The target was the plasmid maintenance system killer protein from Micrococcales.

Target sequence: MEVLYSDKKLRQICTSDKAMRKAHPEPIPKNLRNRIKQLESALVVADVLDGLGKWHPLTGRGVLVYGASLSANYRLVVQFSETGSSCTAEVQSIEDYH

Starting binder sequence: MSKKLKKLRKKVKKLQEAFENDPDANYDESIEEALKELKKLAGKFKKEVEKKLEKYIKRFGKELLFVLYGIQVGINFVLRNQ

Modelled complex:
């Protein structure tokens, strides 16, 4: 599906190996690369939720907002949009669980 | 009928997990077997699955992780449309 980013700095962290390794220690860069590839590969939201990453709803954040594990303490927050046969994933943040 | 597809889905998910943990191992035979089994189990959706996989490979190339996600997407497509 199409992958969007909420801001330019987040896009750099998620798409540049240098930027992601500067921002976070392993295993976050490894898992982040795999989660972004997973999002790019999916046709519908169910393809993501059925895959790896421990995807879970963030019910207090809105409809189709989900978190995926990047490490013991960090998650990737994504808002999905499904319009007809079109799906997008907007990467919103990399967050501490706390 | 869908029991075999759900079993294949579990097998593919294990392959995805193995690849994420050890990308340097050889997965070629396991991937070929999974593709062959998906095409066999697709029934009336076989042509549509093959078409989606061809478009997918054109877009993302033949990187093994993308191929494994493509097979998962194909399995889920068949399960949704049965």
């Amino acid at each position: 599906m199409e992958v969007l980013y909420s801001d330019k700095k987040l896009r750099q962290i998620c798409t540049s190996d240098k930027a992601m390794r500067k921002a976070h220690p392993e295993p976050i860069p490894k898992n982040l690369r795999n989660r972004i590839k997973q999002l790019e590969s999916a046709l519908v939201v169910a393809d993501v939720l059925d895959g790896l990453g421990k995807w879970h709803p963030l019910t207090g954040r809105g409809v189709l907002v989900y978190g995926a594990s990047l490490s013991a303490n960090y998650r990737l927050v994504v808002q999905f949009s499904e319009t007809g046969s079109s799906c997008t994933a907007e990467v919103q943040s990399i967050e501490d669980y706390h | 009928m869908s029991k075999k597809l759900k079993k294949l889905r579990k097998k593919v998910k294990k392959l995805q997990e193995a690849f994420e943990n050890d990308p340097d191992a050889n997965y070629d035979e396991s991937i070929e077997e999974a593709l062959k089994e998906l095409k066999k189990l697709a029934g009336k959706f076989k042509k549509e699955v093959e078409k989606k996989l061809e478009k997918y490979i054109k877009r993302f190339g033949k990187e093994l992780l993308f191929v494994l996600y493509g097979i998962q997407v194909g399995i889920n497509f068949v399960l949704r449309n049965q």

All structures and effects on binding described here were computed predictions, and none was measured.

The first variant, R80H, was predicted to reduce affinity relative to the starting binder, which served as the initial parent sequence. R80, in the binder's fifth helix, had formed a salt bridge with target D47. Histidine, shorter and mostly uncharged, made no lasting contact, and binder V73 also lost its packing against D47.

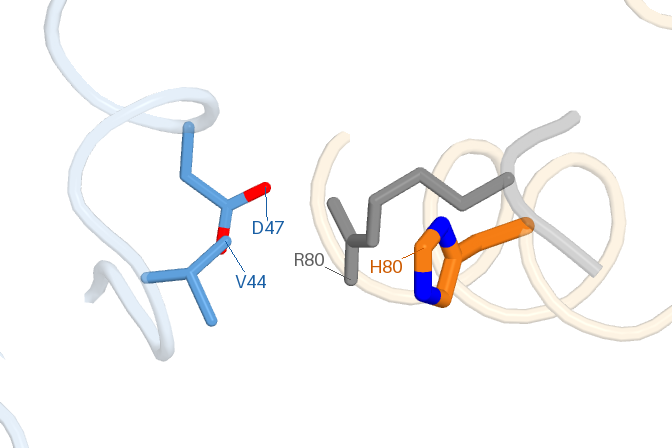
R80H beside target V44 and D47, with the old side chain in gray, the new one in orange and target residues in blue. Only one of the repeated predictions is pictured each time, with dashes for its possible hydrogen bonds; a bond that most other predictions lack is treated as absent in the text.

With R80K installed, the binder was modelled as far inferior to the parent sequence. Lysine kept the positive charge, yet the complex could no longer be placed with confidence. Arginine's reach and its flat, hydrogen-bonding guanidinium group may both have mattered at target D47, although this did not explain why lysine fared worse than histidine.

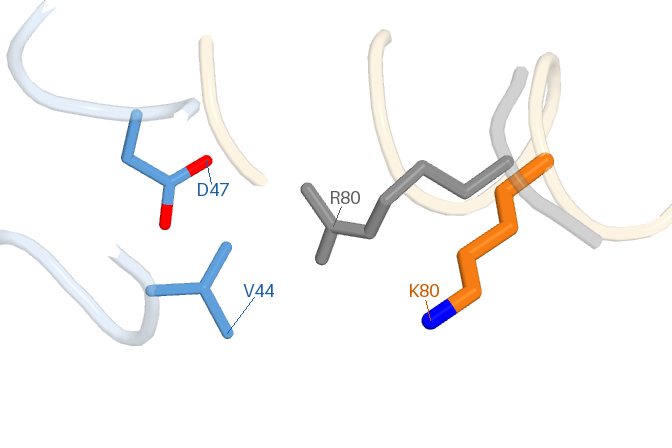
R80K beside target V44 and D47.

R59K came out about level with the parent sequence in the prediction. Neither side chain at this third-helix position held a contact with the target, which probably explained why the same exchange was tolerated here. The change was not kept.

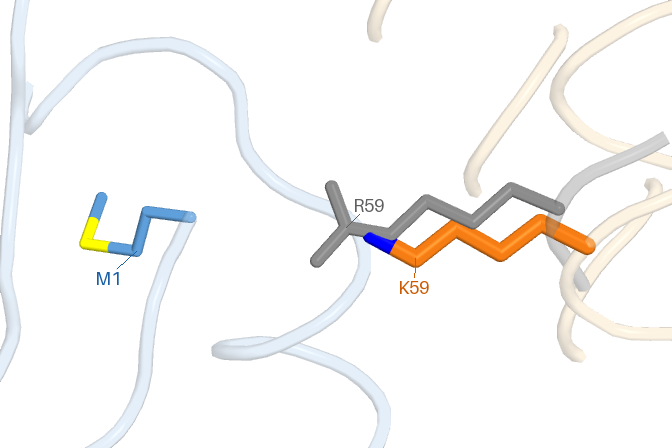
R59K with target M1.

E20N was predicted to weaken binding. E20, in the binder's first helix, had formed a salt bridge with target R35, packed against N34 and L52, and made a backbone hydrogen bond to K30. Asparagine kept the backbone bond and added a hydrogen bond to N34, but gave up the bridge and the packing, while binder Y69 lost its bond to R35. A short, neutral amide appeared to be a poor substitute for the longer acid.

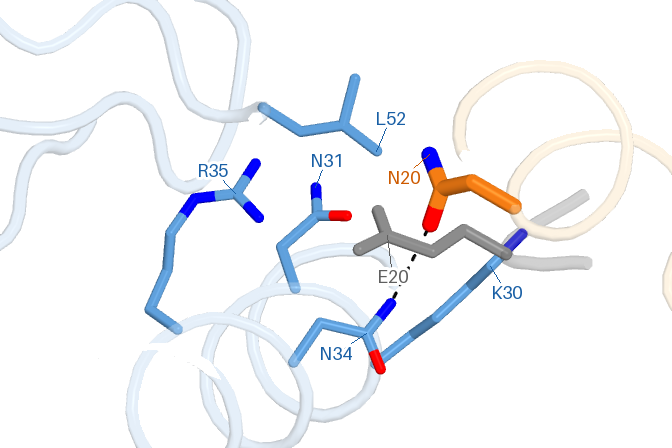
E20N among target K30, N34, R35 and L52.

Carrying E20D and R80Y together, the binder was expected to be much poorer, and no reliable arrangement of the complex emerged. Aspartate shortened the acid that had reached target R35, while tyrosine removed the charge that had paired with D47. Both salt bridges were thus put at risk, and the cost could not be assigned to either change.

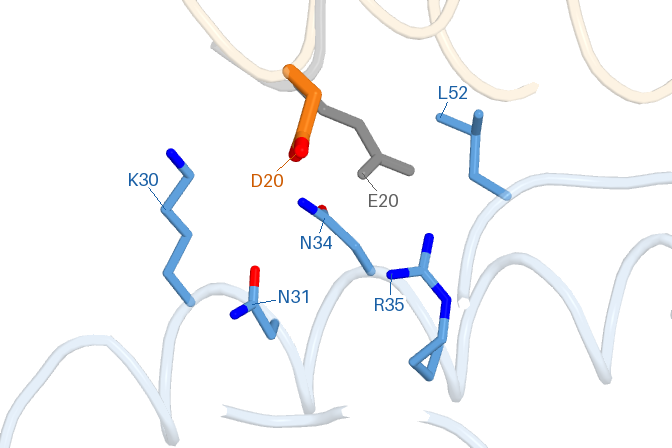
E20D near target K30, N34, R35 and L52, with the variant overlaid on the earlier design's pose.

K46S came out ahead in the prediction and became the parent sequence. Position 46 lay in a binder loop, where neither lysine nor serine made a persistent contact with the target. Elsewhere, the packing of binder Y56 moved from target S41 to L43, F66 replaced F60 against target E40, and Y69 switched its hydrogen bond from target R35 to N34. Any benefit was presumably indirect, and the contacts did not reveal its cause.

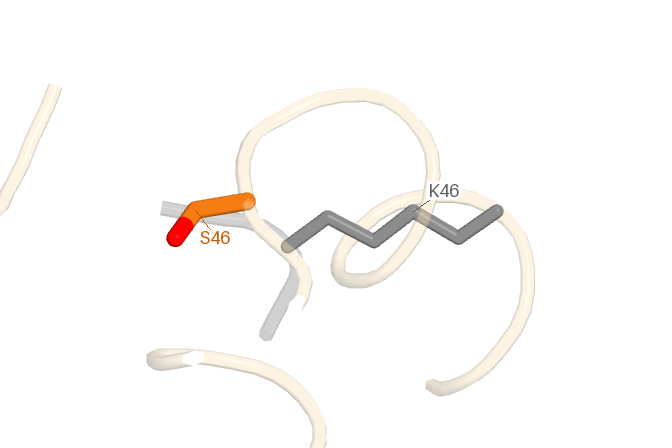
K46S, with no target residue near enough to be shown.

N76H was predicted to reduce affinity sharply. N76, in the binder's fifth helix, had hydrogen-bonded to target D50. Histidine bonded to both D47 and D50 and packed against D50, but binder Q72 lost its own bond to D50, and Y69 lost its contacts with target N34 and K37 while regaining R35. The ring may have gained its contacts at the expense of its neighbours' fit.

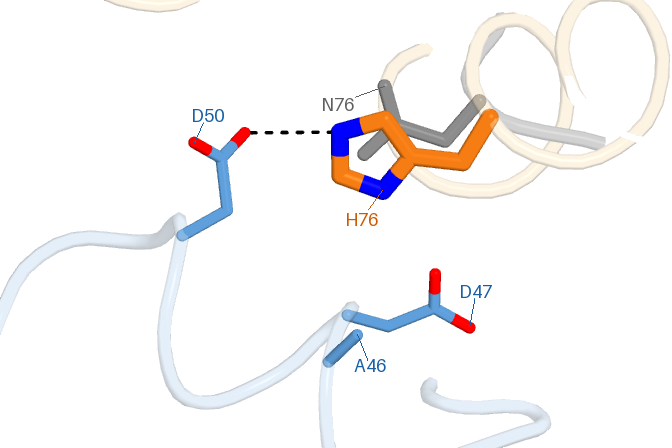
N76H beside target A46, D47 and D50.

With Y56V, the model gave an inferior binder. The tyrosine, in the third helix, had packed against target L43 and hydrogen-bonded to the backbone of S41. Valine preserved the packing but had no hydroxyl for the bond, and binder V73 lost contact with target A42. The site seemed to reward a long side chain with both a nonpolar face and a polar tip.

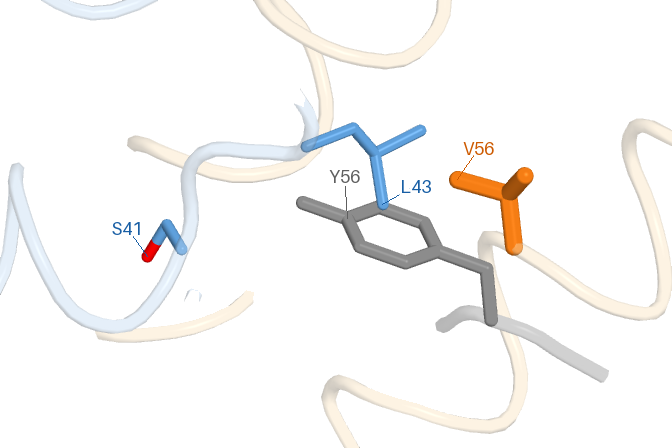
Y56V beside target S41 and L43.

The combination of G70V and N76T fell far behind the parent sequence in the prediction. Valine at binder position 70 only grazed target S41, as glycine had. Threonine gave up the hydrogen bond from position 76 to target D50 and merely brushed D47 and D50, and binder Y69 again left target N34 and K37 for R35. The lost bond was a plausible cause, but two β-branched residues in one helix could also have strained it, and their effects were not separated.

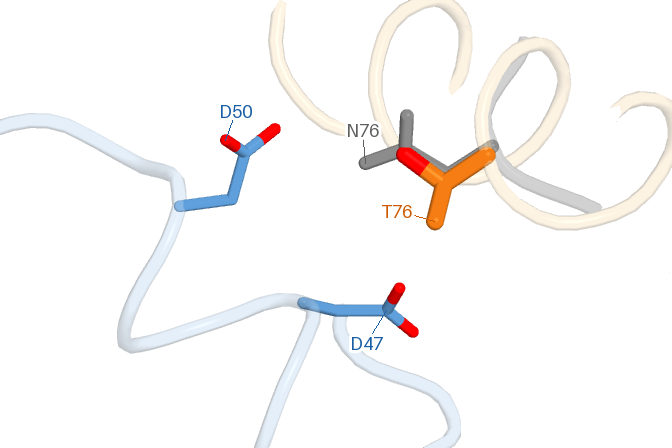
N76T beside target D47 and D50.

Y69R was predicted to cause a large loss of affinity. Y69, in the binder's fifth helix, had packed against target K37 and Q38 and hydrogen-bonded to N34. Arginine still touched Q38 and bonded to the N34 backbone, but it lost the packing on K37 and brought a positive charge close to target R35. Repulsion in this already basic patch probably compounded the loss of the ring.

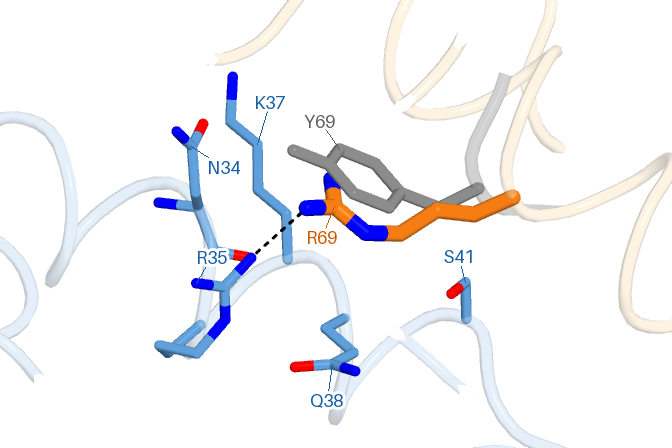
Y69R among target N34, R35, K37, Q38 and S41.

With E63D and N76V installed, the binder was computed to be markedly inferior. Aspartate, in the fourth helix, retained the salt bridge that E63 had made with target K37. Valine could not hydrogen-bond to target D50 and scarcely touched it or D47, and a new bridge from binder R9 to D50 did not make up the deficit. Position 76 was the likelier culprit, although neither change was tested alone.

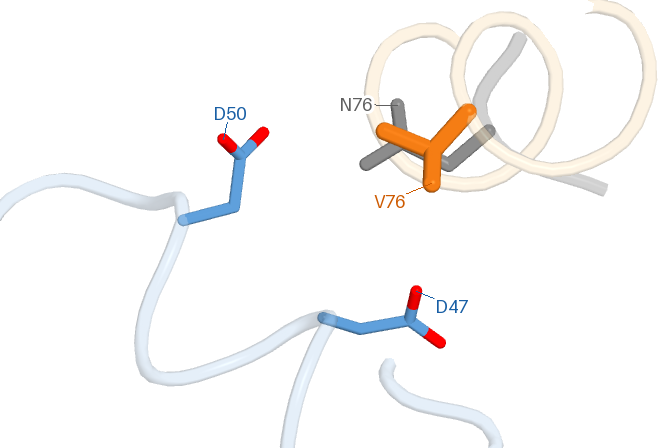
N76V beside target D47 and D50.

E17M together with F77H came out far behind in the modelling. Methionine, in the binder's first helix, packed against target L52 just as glutamate had. Histidine lost the light touch of F77 on target L43, and binder Y56 also slipped off L43. Weaker nonpolar cover for that leucine may have contributed, but these modest differences did not clearly account for so large a decline.

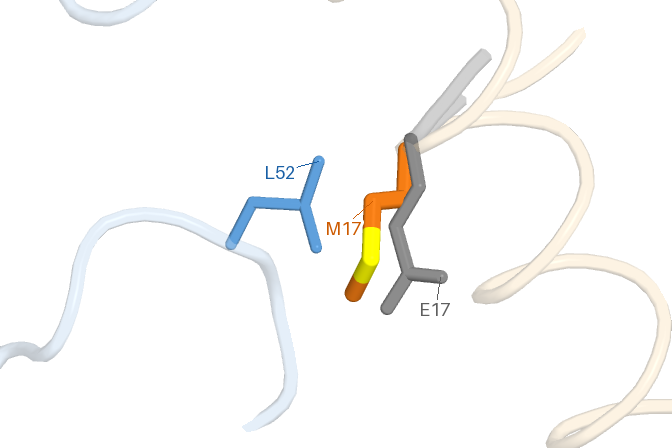
E17M beside target L52.

F66K and Q72Y were together predicted to enhance affinity, and both entered the parent sequence. Like the phenylalanine before it, binder K66 packed against target K37 and E40, and it added a salt bridge to E40. Q72 had hydrogen-bonded to target D50, whereas Y72 bonded to that residue's backbone and packed against G51. Binder K13 also reached G51, and Y69 regained its bond to target R35. Charge pairing and a broader aromatic surface were both reasonable explanations, and neither change could take sole credit.

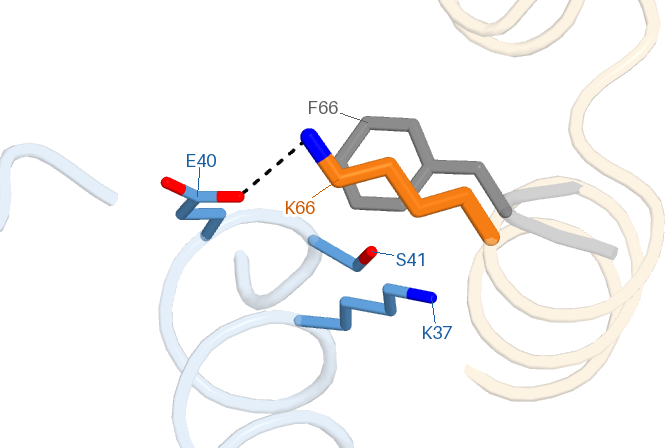
F66K beside target K37, E40 and S41.

With Y69D, the binder was expected to be far inferior. The tyrosine had been hydrogen-bonding to target R35 and the N34 backbone while packing against K37 and Q38. Aspartate made only glancing contact with K37, Q38 and S41, and binder K66 lost its bridge to target E40. Since both charges had now fared badly at position 69, the reach and surface of the ring seemed to count for more than charge complementarity.

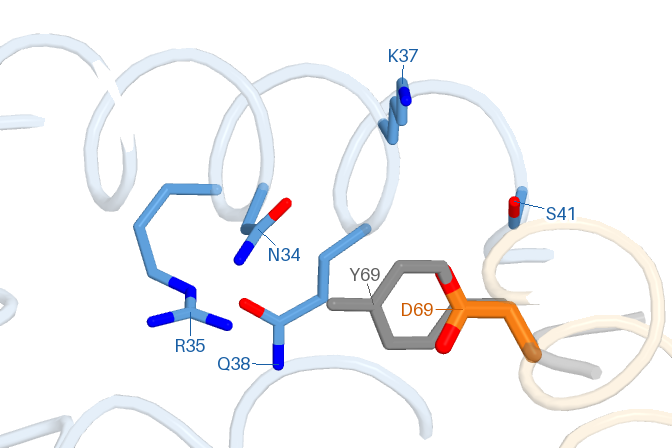
Y69D among target N34, R35, K37, Q38 and S41.

Y72H came out behind the parent sequence in the prediction. Histidine hydrogen-bonded to target D50 and packed against it, but lacked the tyrosine's backbone bond and its contact with G51, which binder K13 also lost. Although binder N76 gained a bond to D50, the longer tyrosine appeared better suited to this edge of the site.

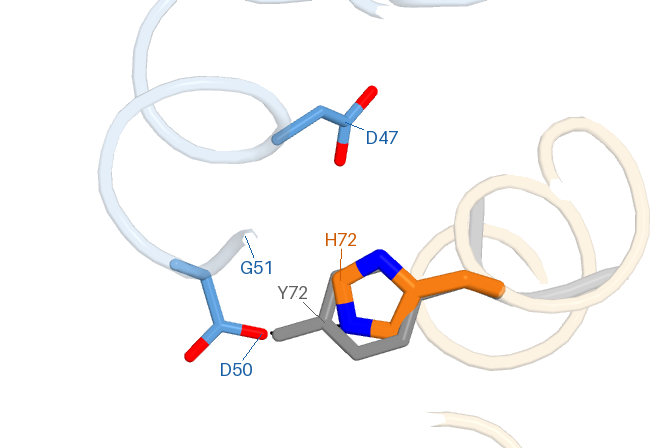
Y72H beside target D47, D50 and G51.

N76S combined with R80H was predicted to lower affinity greatly. Binder N76 had by then been hydrogen-bonding to target D47, and serine kept that bond. Histidine again forfeited the salt bridge from position 80 to D47, and binder K66 lost its packing against target K37 and E40. The result agreed with the earlier cost of R80H alone, but left the share of the serine unknown.

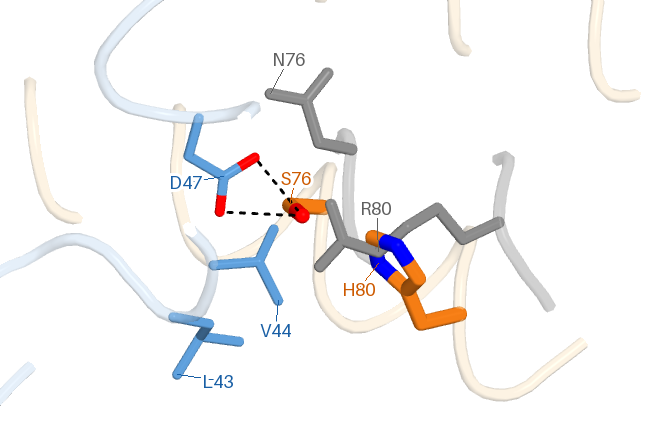
R80H and N76S near target L43, V44 and D47.

With G70P installed, the binder was modelled as superior, and the change was carried forward. Glycine had hardly touched target S41, whereas the proline ring packed against it. Binder L64 and V67 came to rest on target K37, K66 lost its packing on K37 and E40, and binder E20 recovered its backbone bond to target K30. Proline often disrupts helices but can be accommodated near their beginnings, and here it may have filled a small gap while fixing the local backbone.

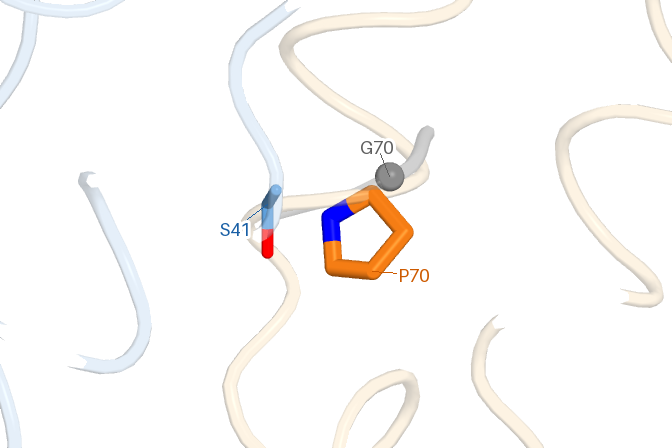
G70P beside target S41.

E20N, tried again on this parent sequence, came out far behind in the prediction. This time asparagine kept none of the glutamate's contacts with target K30, N34, R35 and L52. The binder shifted on the target, and its K13, Q16 and E17 all came away from L52. The glutamate therefore seemed to help anchor the first helix, and the cost of replacing it depended on the surrounding sequence.

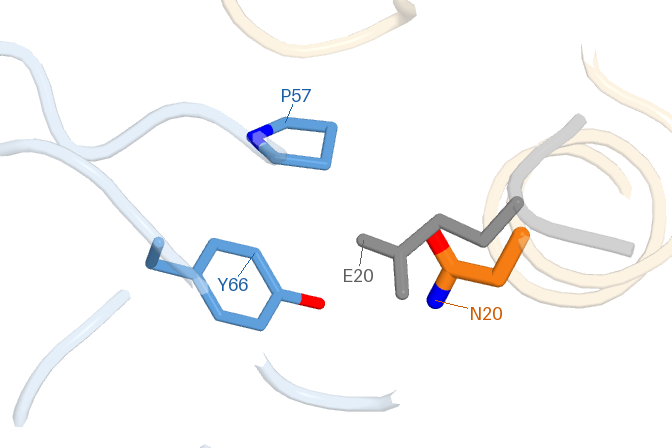
E20N with target P57 and Y66, the earlier binder being overlaid on the new pose.

Y69T was predicted to reduce affinity severely. Threonine packed against target Q38, S41 and A42, but lost the tyrosine's packing on N34 and K37 and its hydrogen bond to R35. A hydroxyl on so short a side chain apparently could not span the same surface.

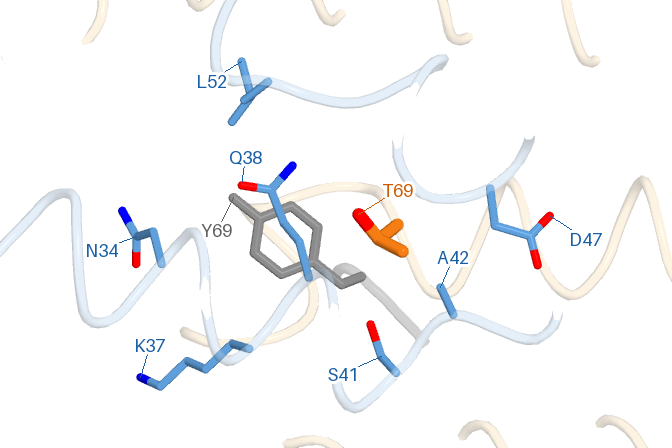
Y69T among target N34, K37, Q38, S41 and A42.

The best design overall carried K46S, F66K, Q72Y and G70P. It had a confidently modelled interface and was predicted to bind far better than the starting binder.

Final binder sequence: MSKKLKKLRKKVKKLQEAFENDPDANYDESIEEALKELKKLAGKFSKEVEKKLEKYIKRFGKELLKVLYPIYVGINFVLRNQ

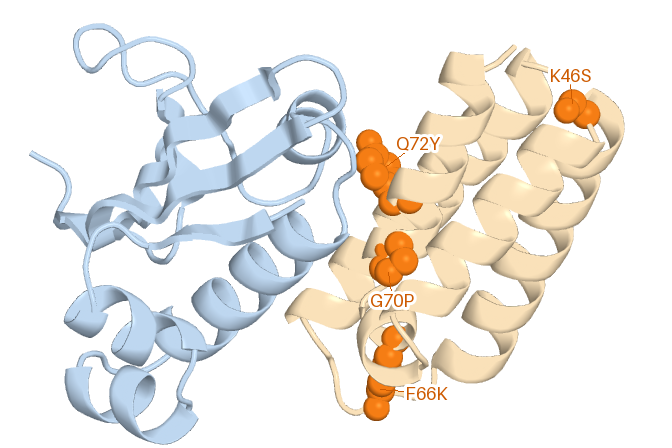
The final complex, with the target in pale blue, the binder in pale orange and side chains that differ from the start as orange spheres.

The predictions favored a binder that met the target's charged patches with side chains of the right length and shape. On the basic side, they favored glutamate at binder position 20, paired with target R35, and tyrosine at 69, lying across target N34, K37 and Q38. On the acidic side, they favored arginine at binder position 80 and asparagine at 76 against target D47, with tyrosine at 72 reaching the backbone of D50.

Between these patches, the preferred design placed its Y56, F60, P70, V73 and F77 over the target stretch from S41 to L43, with Y56 also bonding to the backbone. Binder K13, Q16 and E17 covered target L52, and L64 and V67 rested on K37. Serine at binder position 46 was favored without touching the target, while K66 was never assessed apart from Y72 and was not among the final contacts.

The predictions argued against charged or small residues at binder position 69, asparagine at 20, valine at 56, histidine at 72 or 76, and lysine or histidine at 80. Every variant with a β-branched residue at 76 also fared badly, though always alongside a second change. Keeping a charge or adding a hydrogen bond did not by itself secure a better predicted binder, and the modelled fit of neighbouring residues had to be weighed as well.